Client: The target is a candidate CheY response regulator from Nitrospira. The site of interest covers one face of a helix and a nearby stretch of strand, loop and helix.

Target sequence: MTDATPAGKPTLLMAEDEEDTASLIRFLLERAGYHVVHASDGHQAQHLIDTLAPPSLVLLDIMLPHVSGLQLLPYIRNKTEWQRVPIIMLTADSSEHDIQQALATGANDYMVKPFNPRELTARLSRFLKVAA

Starting minibinder, 86 residues: SLPGRLYAVPVDVFDPAAGQPVRMTLFVVVDGSGEIVIYYAAQDARGEYVPVSLELLEAAERELEKRSGEAVELALAEVRELRRQR

Modelled complex:
């Protein structure tokens, strides 16, 4: 369902506790025309998951205070309205095992922090298409 | 390989061309290979993105020259390069 919101901008949920990373991501996404909702820890993220309409995409840091991104993955996937929402994991670790674990638990893609902003844009474009 | 680093370098200035206060932020990104890429944005007091004018760059340069640090030095070099391109 892609009903236009009153603002007309697709909403992205970003769960990221590192302020500089969150600021860069917000800047890039807002400049690209998206509305960004930001959670700075796992409790805020869980609350937003409970209260928001499904966003067009979730950026989810693995390492969040209180509730980790790996814990939030199945939480999101168990929510019927969010089952098809693309989830890109943000990770500080490029180990093959961590990547495979994230994908196995419901993530659609991942990025290693700190990432080149062009890499962010390219990965988002795979999931965020202009709705008719 | 090891991830690089990201540094946000905010600079608060009065933009004479726009007649308002502006926060210019330079994002200094050191990628996984060690290459440096710098991005920038300018926002008014309401958080709306505004154009980066020559006057804004001149003001930001003066403020950055008062500060120290590796990320600040990189941000300053970028501001100077942006001015040259105008």
């Amino acid at each position: 369902m892609t009903d236009a919101t009153p603002a007309g901008k697709p909403t992205l949920l970003m769960a990221e506790d590192e302020e500089d990373t969150a600021s860069l991501i917000r800047f890039l996404l807002e400049r690209a025309g998206y509305h960004v909702v930001h959670a700075s820890d796992g409790h805020q993220a869980q609350h937003l998951i409970d209260t928001l309409a499904p966003p067009s995409l979730v950026l989810l840091d693995i390492m969040l205070p209180h509730v980790s991104g790996l814990q939030l993955l199945p939480y999101i996937r168990n929510k019927t309205e969010w089952q098809r929402v693309p989830i890109i994991m943000l990770t500080a670790d490029s180990s093959e095992h961590d990547i495979q674990q994230a994908l196995a638990t419901g993530a659609n893609d991942y990025m290693v922090k700190p990432f080149n902003p062009r890499e962010l844009t390219a990965r988002l474009s795979r999931f965020l298409k202009v709705a008719a | 390989s090891l991830p690089g680093r990201l540094y946000a370098v905010p600079v608060d200035v009065f933009d004479p061309a726009a007649g308002q206060p502006v926060r210019m932020t330079l994002f200094v990104v050191v990628d996984g290979s060690g290459e440096i890429v710098i991005y920038y944005a300018a926002q008014d007091a309401r958080g709306e993105y505004v154009p980066v004018s020559l006057e804004l760059l001149e003001a930001a340069e003066r403020e950055l020259e008062k500060r120290s640090g590796e990320a600040v030095e990189l941000a300053l070099a970028e501001v100077r390069e942006l001015r040259r391109q105008r």

Consultant: None of these binders has been made or assayed, so all structures and binding effects are predictions.

Client: Is p.Leu6Arg, in the binder's first strand, an upgrade?

Consultant: No, a predicted downgrade. It swaps a hydrophobic side chain for a charged one, but neither version docks convincingly, so contacts cannot explain the result.

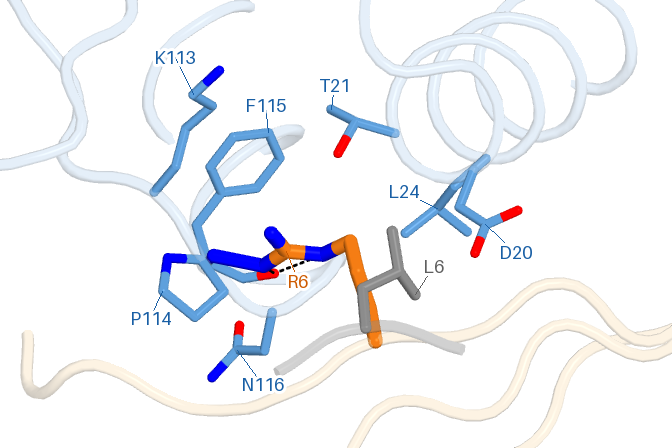
The p.Leu6Arg substitution, old side chain gray and new orange, with target residues including Asp20, Thr21 and Leu24 in blue. In every panel, a dashed line is a polar contact in that particular model; the text goes by what most predictions agree on, which may be fewer bonds.

Client: Say we engineer p.Tyr39Val into the third strand. Gain, loss, or no real change?

Consultant: A predicted loss against the start. Valine offers less surface than tyrosine, though there is no reliable placement to show whether that matters.

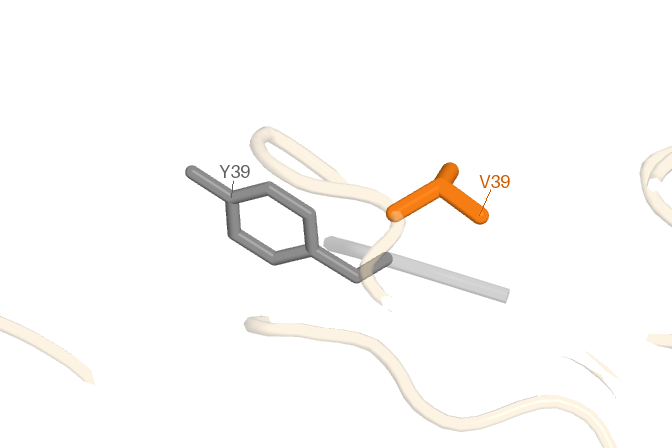
The p.Tyr39Val substitution, with the old binder laid onto the new pose and no target residue near enough to draw.

Client: How does p.Gly4Lys/p.Ala8Arg affect the bound state?

Consultant: The modelled bound state is destabilised. A loop and the first strand both gain positive charge, but docking remains uncertain and neither substitution can be singled out.

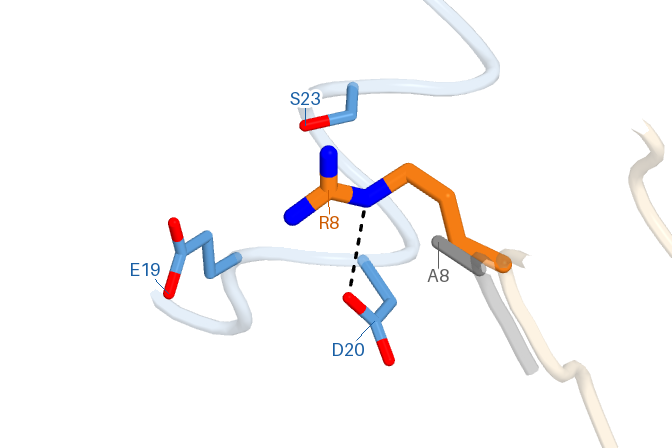
The p.Ala8Arg substitution with target Glu19, Asp20 and Ser23.

Client: Briefly: p.Pro3Trp and binding?

Consultant: Essentially no predicted effect. A large aromatic ring in this loop leaves the placement unresolved, and the start remains the running best.

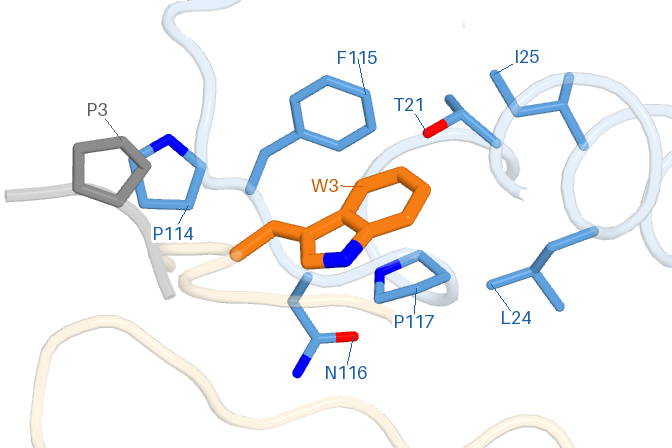
The p.Pro3Trp substitution with target Leu24, Pro114 and Phe115, the old binder laid onto the new pose.

Client: Is p.Arg5Gly/p.Gly32Arg an upgrade?

Consultant: Yes, a predicted upgrade, and the binder now has a credible placement. Its loop residue Arg32 hydrogen-bonds to the backbone of target Val112, rests against Val112 and Pro114, and forms a salt bridge with Glu119. Binder Gly5, in the first strand, just grazes target Pro114. Either adding the new arginine or removing the old one could be responsible. Both substitutions carry forward.

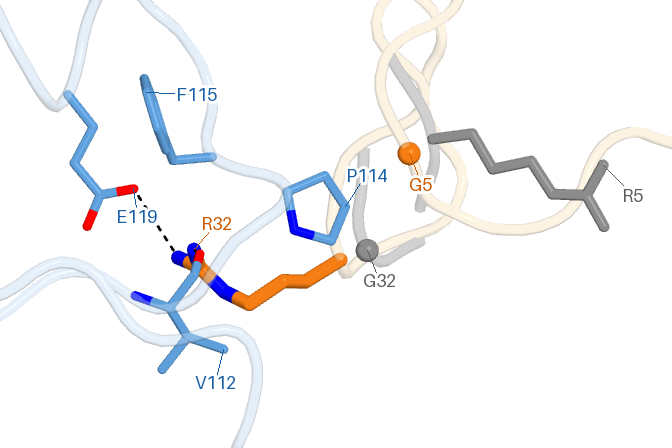
The p.Arg5Gly/p.Gly32Arg substitutions with target Val112, Pro114 and Glu119.

Client: Say we add p.Gly5Trp. Gain, loss, or no real change?

Consultant: No real change is expected. Tryptophan reaches target Thr21, Lys113, Pro114 and Phe115, but binder Arg32 loses its packing against target Val112. These effects may cancel, and the glycine stays.

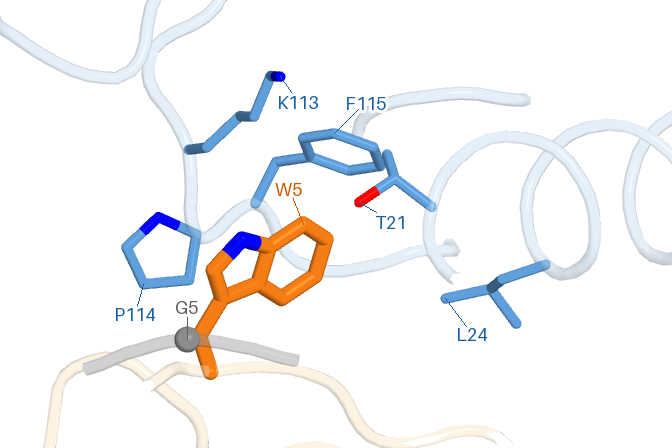
The p.Gly5Trp substitution with target Thr21, Lys113, Pro114 and Phe115.

Client: How would you characterise the impact of p.Arg32Tyr on the bound state?

Consultant: It is predicted to be destabilised, and the docking becomes doubtful. Tyrosine cannot reproduce the salt bridge to target Glu119, which suggests that arginine's polar contacts help position this design.

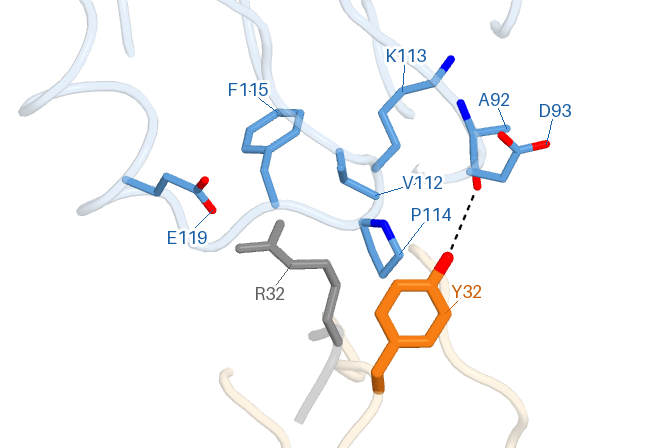
The p.Arg32Tyr substitution with target Val112, Pro114 and Glu119.

Client: Briefly: p.Phe27Asn/p.Arg32Val and binding?

Consultant: It severely impairs predicted binding, leaving no dependable placement. The binder gives up both the second-strand ring that lies against target Ser23 and Leu24 and the arginine that reaches Val112 and Glu119. Their shares of the loss cannot be separated.

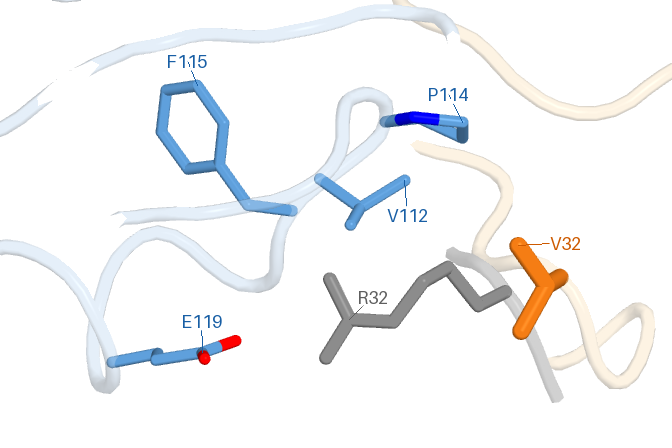
The p.Arg32Val substitution with target Val112, Pro114 and Glu119, the variant laid onto the earlier pose.

Client: Is p.Gly5Phe an upgrade?

Consultant: No, a computed downgrade. Glycine's light touch on target Pro114 gives way to uncertain docking. Since the larger tryptophan is tolerated here, bulk alone does not explain it.

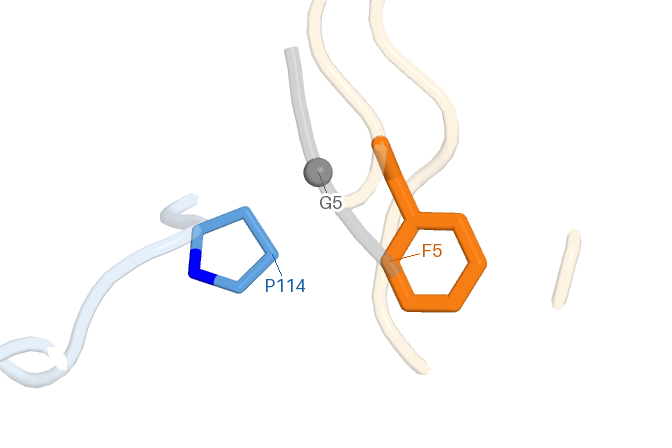
The p.Gly5Phe substitution with target Pro114.

Client: Say we put p.Ala41Pro into the third strand. Gain, loss, or no real change?

Consultant: A large predicted gain, making this the running best. Proline sits against target Phe27, as alanine does, while the binder's own Phe27 picks up target Asp20. Proline restricts the backbone and may adjust how the strands sit, but the contacts hardly account for so large an effect.

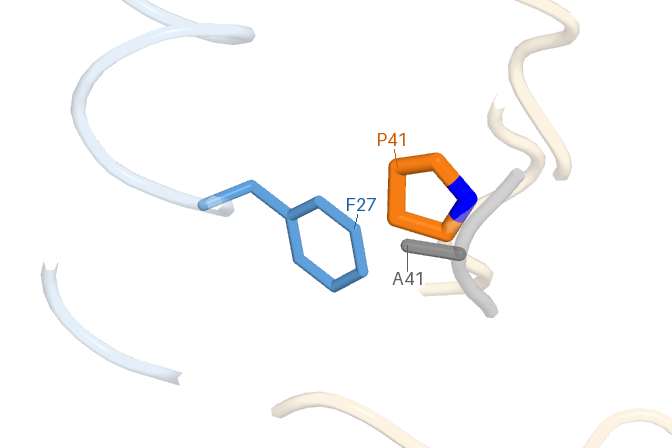
The p.Ala41Pro substitution with target Phe27.

Client: What does p.Tyr39Ile do to the bound state?

Consultant: It is strongly destabilised in the model. Binder Tyr39 covers a hydrophobic patch of target Leu24, Phe27, Leu28 and Pro117, whereas the isoleucine design cannot be placed reliably. A shorter side chain that branches near the backbone may fail to span that patch.

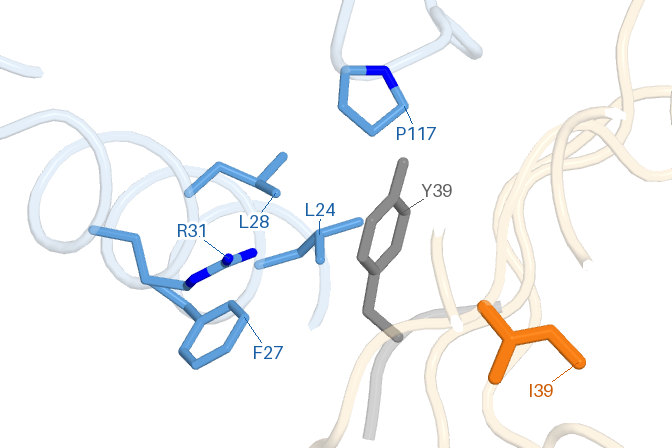
The p.Tyr39Ile substitution with target Leu24, Phe27, Leu28 and Pro117.

Client: Briefly: p.Gly5Val/p.Tyr39Lys and binding?

Consultant: It greatly impairs expected binding, and no convincing arrangement emerges. Lysine removes the ring from that patch and may be repelled by target Arg31, while valine could crowd target Pro114. Either might be the cause.

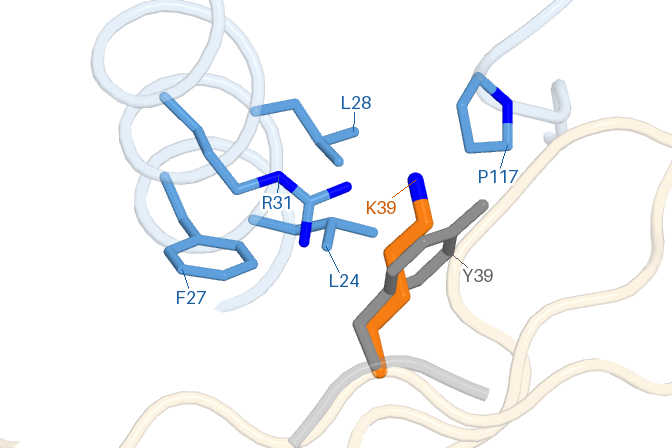
The p.Tyr39Lys substitution with target Leu24, Leu28 and Arg31, the variant laid onto the earlier pose.

Client: Is p.Tyr49Ile, in a binder loop, an upgrade?

Consultant: No, a predicted downgrade. Both side chains meet target Phe27, so the contacts give no clear reason. An aromatic partner may simply suit that ring better.

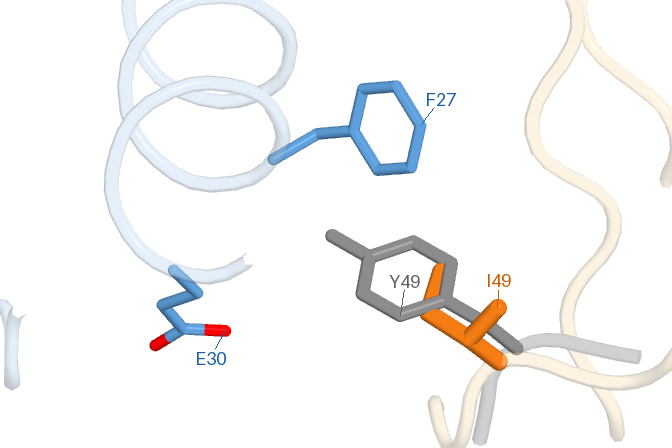
The p.Tyr49Ile substitution with target Phe27 and Glu30.

Client: Say we introduce p.Pro41Phe. Gain, loss, or no real change?

Consultant: A computed gain, and Phe41 joins the running best. It still contacts target Phe27, although binder Leu6 lets go of target Thr21, and binder Phe27 of target Ser23. Broader contact between aromatic rings plausibly outweighs those losses.

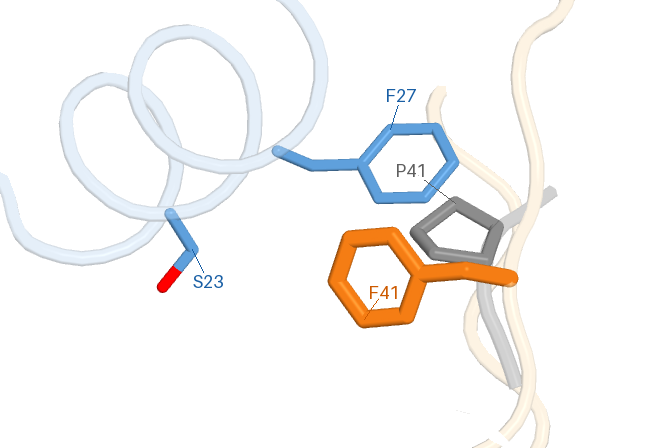
The p.Pro41Phe substitution with target Ser23 and Phe27.

Client: How would you characterise the bound state with p.Gly4Pro/p.Tyr39Glu?

Consultant: It is predicted to be stabilised, and both substitutions carry forward. Binder Pro4 settles against target Pro114, which glycine only brushes. Binder Glu39 keeps tyrosine's packing with target Leu24, Leu28 and Pro117, and trades a hydrogen bond to Asn116 for a salt bridge with Arg31. Its carbon stem appears to suit the patch, and its charged tip the rim.

Elsewhere, binder Leu6 and Phe27 regain target Thr21 and Ser23, and binder Val37 meets target Pro117, while binder Arg32 loses its salt bridge. The credit belongs to the pair.

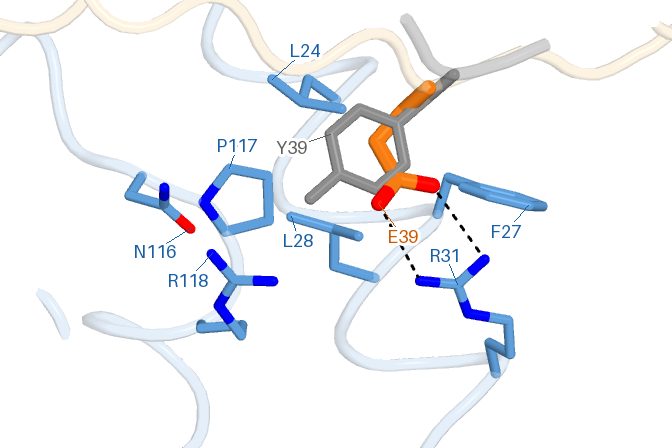
The p.Tyr39Glu substitution with target Leu24, Leu28, Arg31 and Pro117.

Client: Briefly: p.Glu39Leu/p.Phe41Val and binding?

Consultant: It sharply impairs modelled binding. Binder Leu39 keeps only target Pro117, losing Leu24, Leu28 and the bridge to Arg31. Binder Val41 still touches target Phe27, but binder Phe27 loses target Asp20. The missing charge and the missing ring may both contribute.

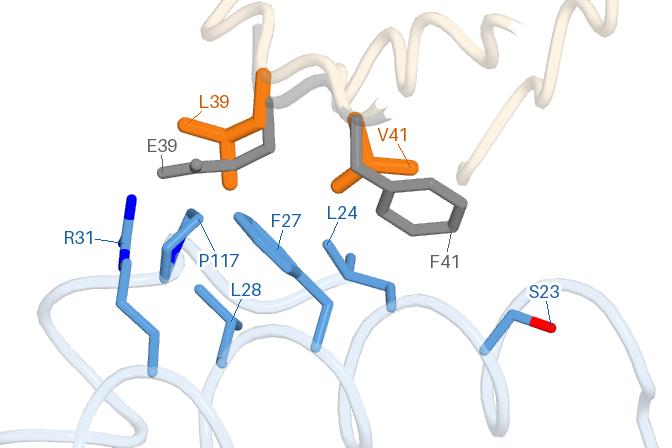
The p.Glu39Leu/p.Phe41Val substitutions with target Leu24, Phe27, Arg31 and Pro117.

Client: Is p.Val37Thr, in the third strand, an upgrade?

Consultant: No, more of a sidegrade in the predictions. Threonine has nearly valine's shape and likewise leans on target Pro117, so its hydroxyl seems tolerated. Valine stays.

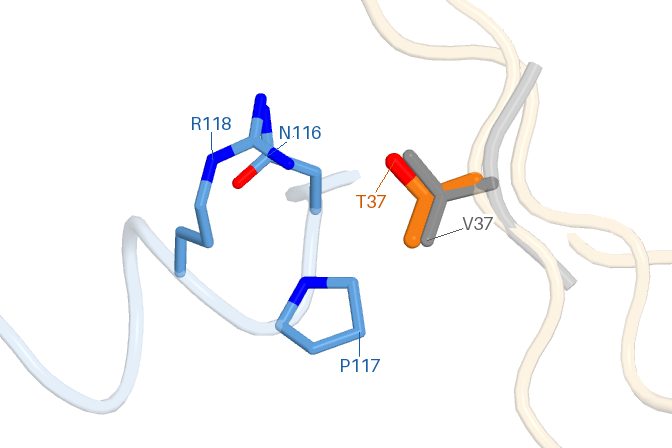
The p.Val37Thr substitution with target Asn116, Pro117 and Arg118.

Client: Say we engineer in p.Val29Ser/p.Glu39Asp. Gain, loss, or no real change?

Consultant: An expected loss. In the binder's second strand, serine exchanges valine's faint contacts with target Leu24, Pro114 and Phe115 for packing on Pro117. Binder Asp39 keeps target Leu24 but loses Leu28 and Pro117, and pairs with Arg118 instead of Arg31. Binder Phe27 also loses target Ser23, and binder Tyr49 its hydrogen bond to target Glu30. Aspartate may be too short, though serine could share the blame.

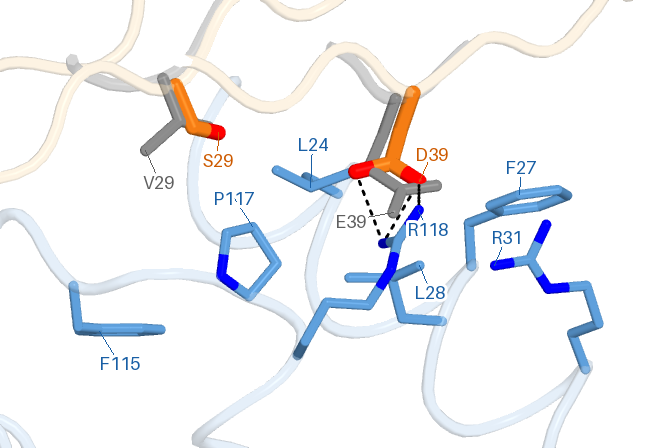
The p.Val29Ser/p.Glu39Asp substitutions with target Leu24, Arg31, Pro117 and Arg118.

Client: And the impact of p.Val30Ile on the bound state?

Consultant: The computed bound state is about unaltered. Either side chain at this second-strand position only skims target Pro114, so the extra carbon probably has little to engage. Valine is retained.

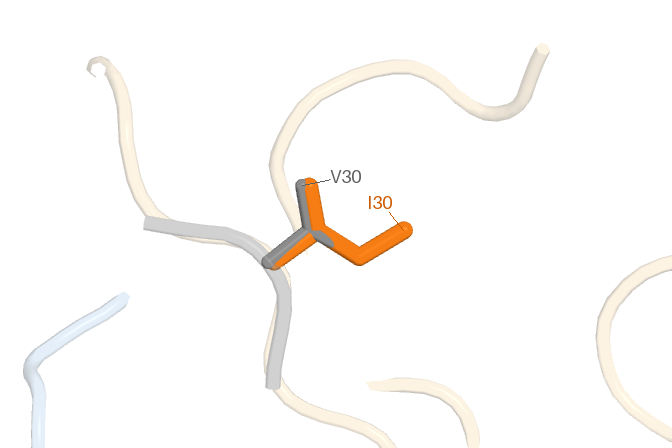
The p.Val30Ile substitution, with no target residue near enough to draw.

Client: Which design is best overall?

Consultant: The one carrying p.Gly4Pro/p.Arg5Gly/p.Gly32Arg/p.Tyr39Glu/p.Ala41Phe. It is predicted to bind far better than the start, with a confidently modelled interface.

Its sequence: SLPPGLYAVPVDVFDPAAGQPVRMTLFVVVDRSGEIVIEYFAQDARGEYVPVSLELLEAAERELEKRSGEAVELALAEVRELRRQR

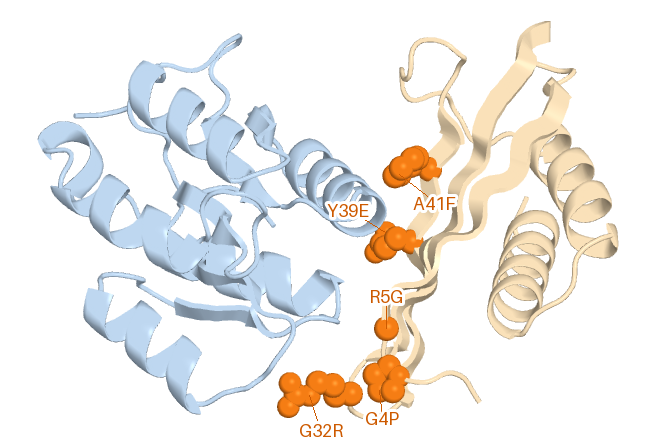
The final complex, target pale blue and binder pale orange, with side chains that differ from the start as orange spheres.

Client: So what does this target want from a binder?

Consultant: The predictions favour covering the helix's hydrophobic face while pairing with the charges at its edge. Binder Glu39 does both, crossing target Leu24, Leu28 and Pro117 to reach Arg31, although its benefit is seen only alongside binder Pro4. Aromatic rings are favoured at binder positions 41 and 49, against target Phe27, with Tyr49 also hydrogen-bonding to target Glu30. The binder's nonpolar Leu6, Ala8 and Phe27 together cover target Asp20, Thr21, Ser23 and Leu24.

Beside that helix, the favoured design sets binder Pro4 against target Pro114, Arg32 against target Val112, and a compact valine against target Pro117 from position 37, where threonine does about as well.

The predictions argue against valine or isoleucine at binder position 39, so hydrophobicity alone seems insufficient there. Leucine, lysine and aspartate are also suspect at that position, though each appears only in a pair. They likewise disfavour phenylalanine at 5, arginine at 6, tyrosine at 32 and isoleucine at 49. Extra contacts, as binder Trp5 shows, need not improve predicted binding.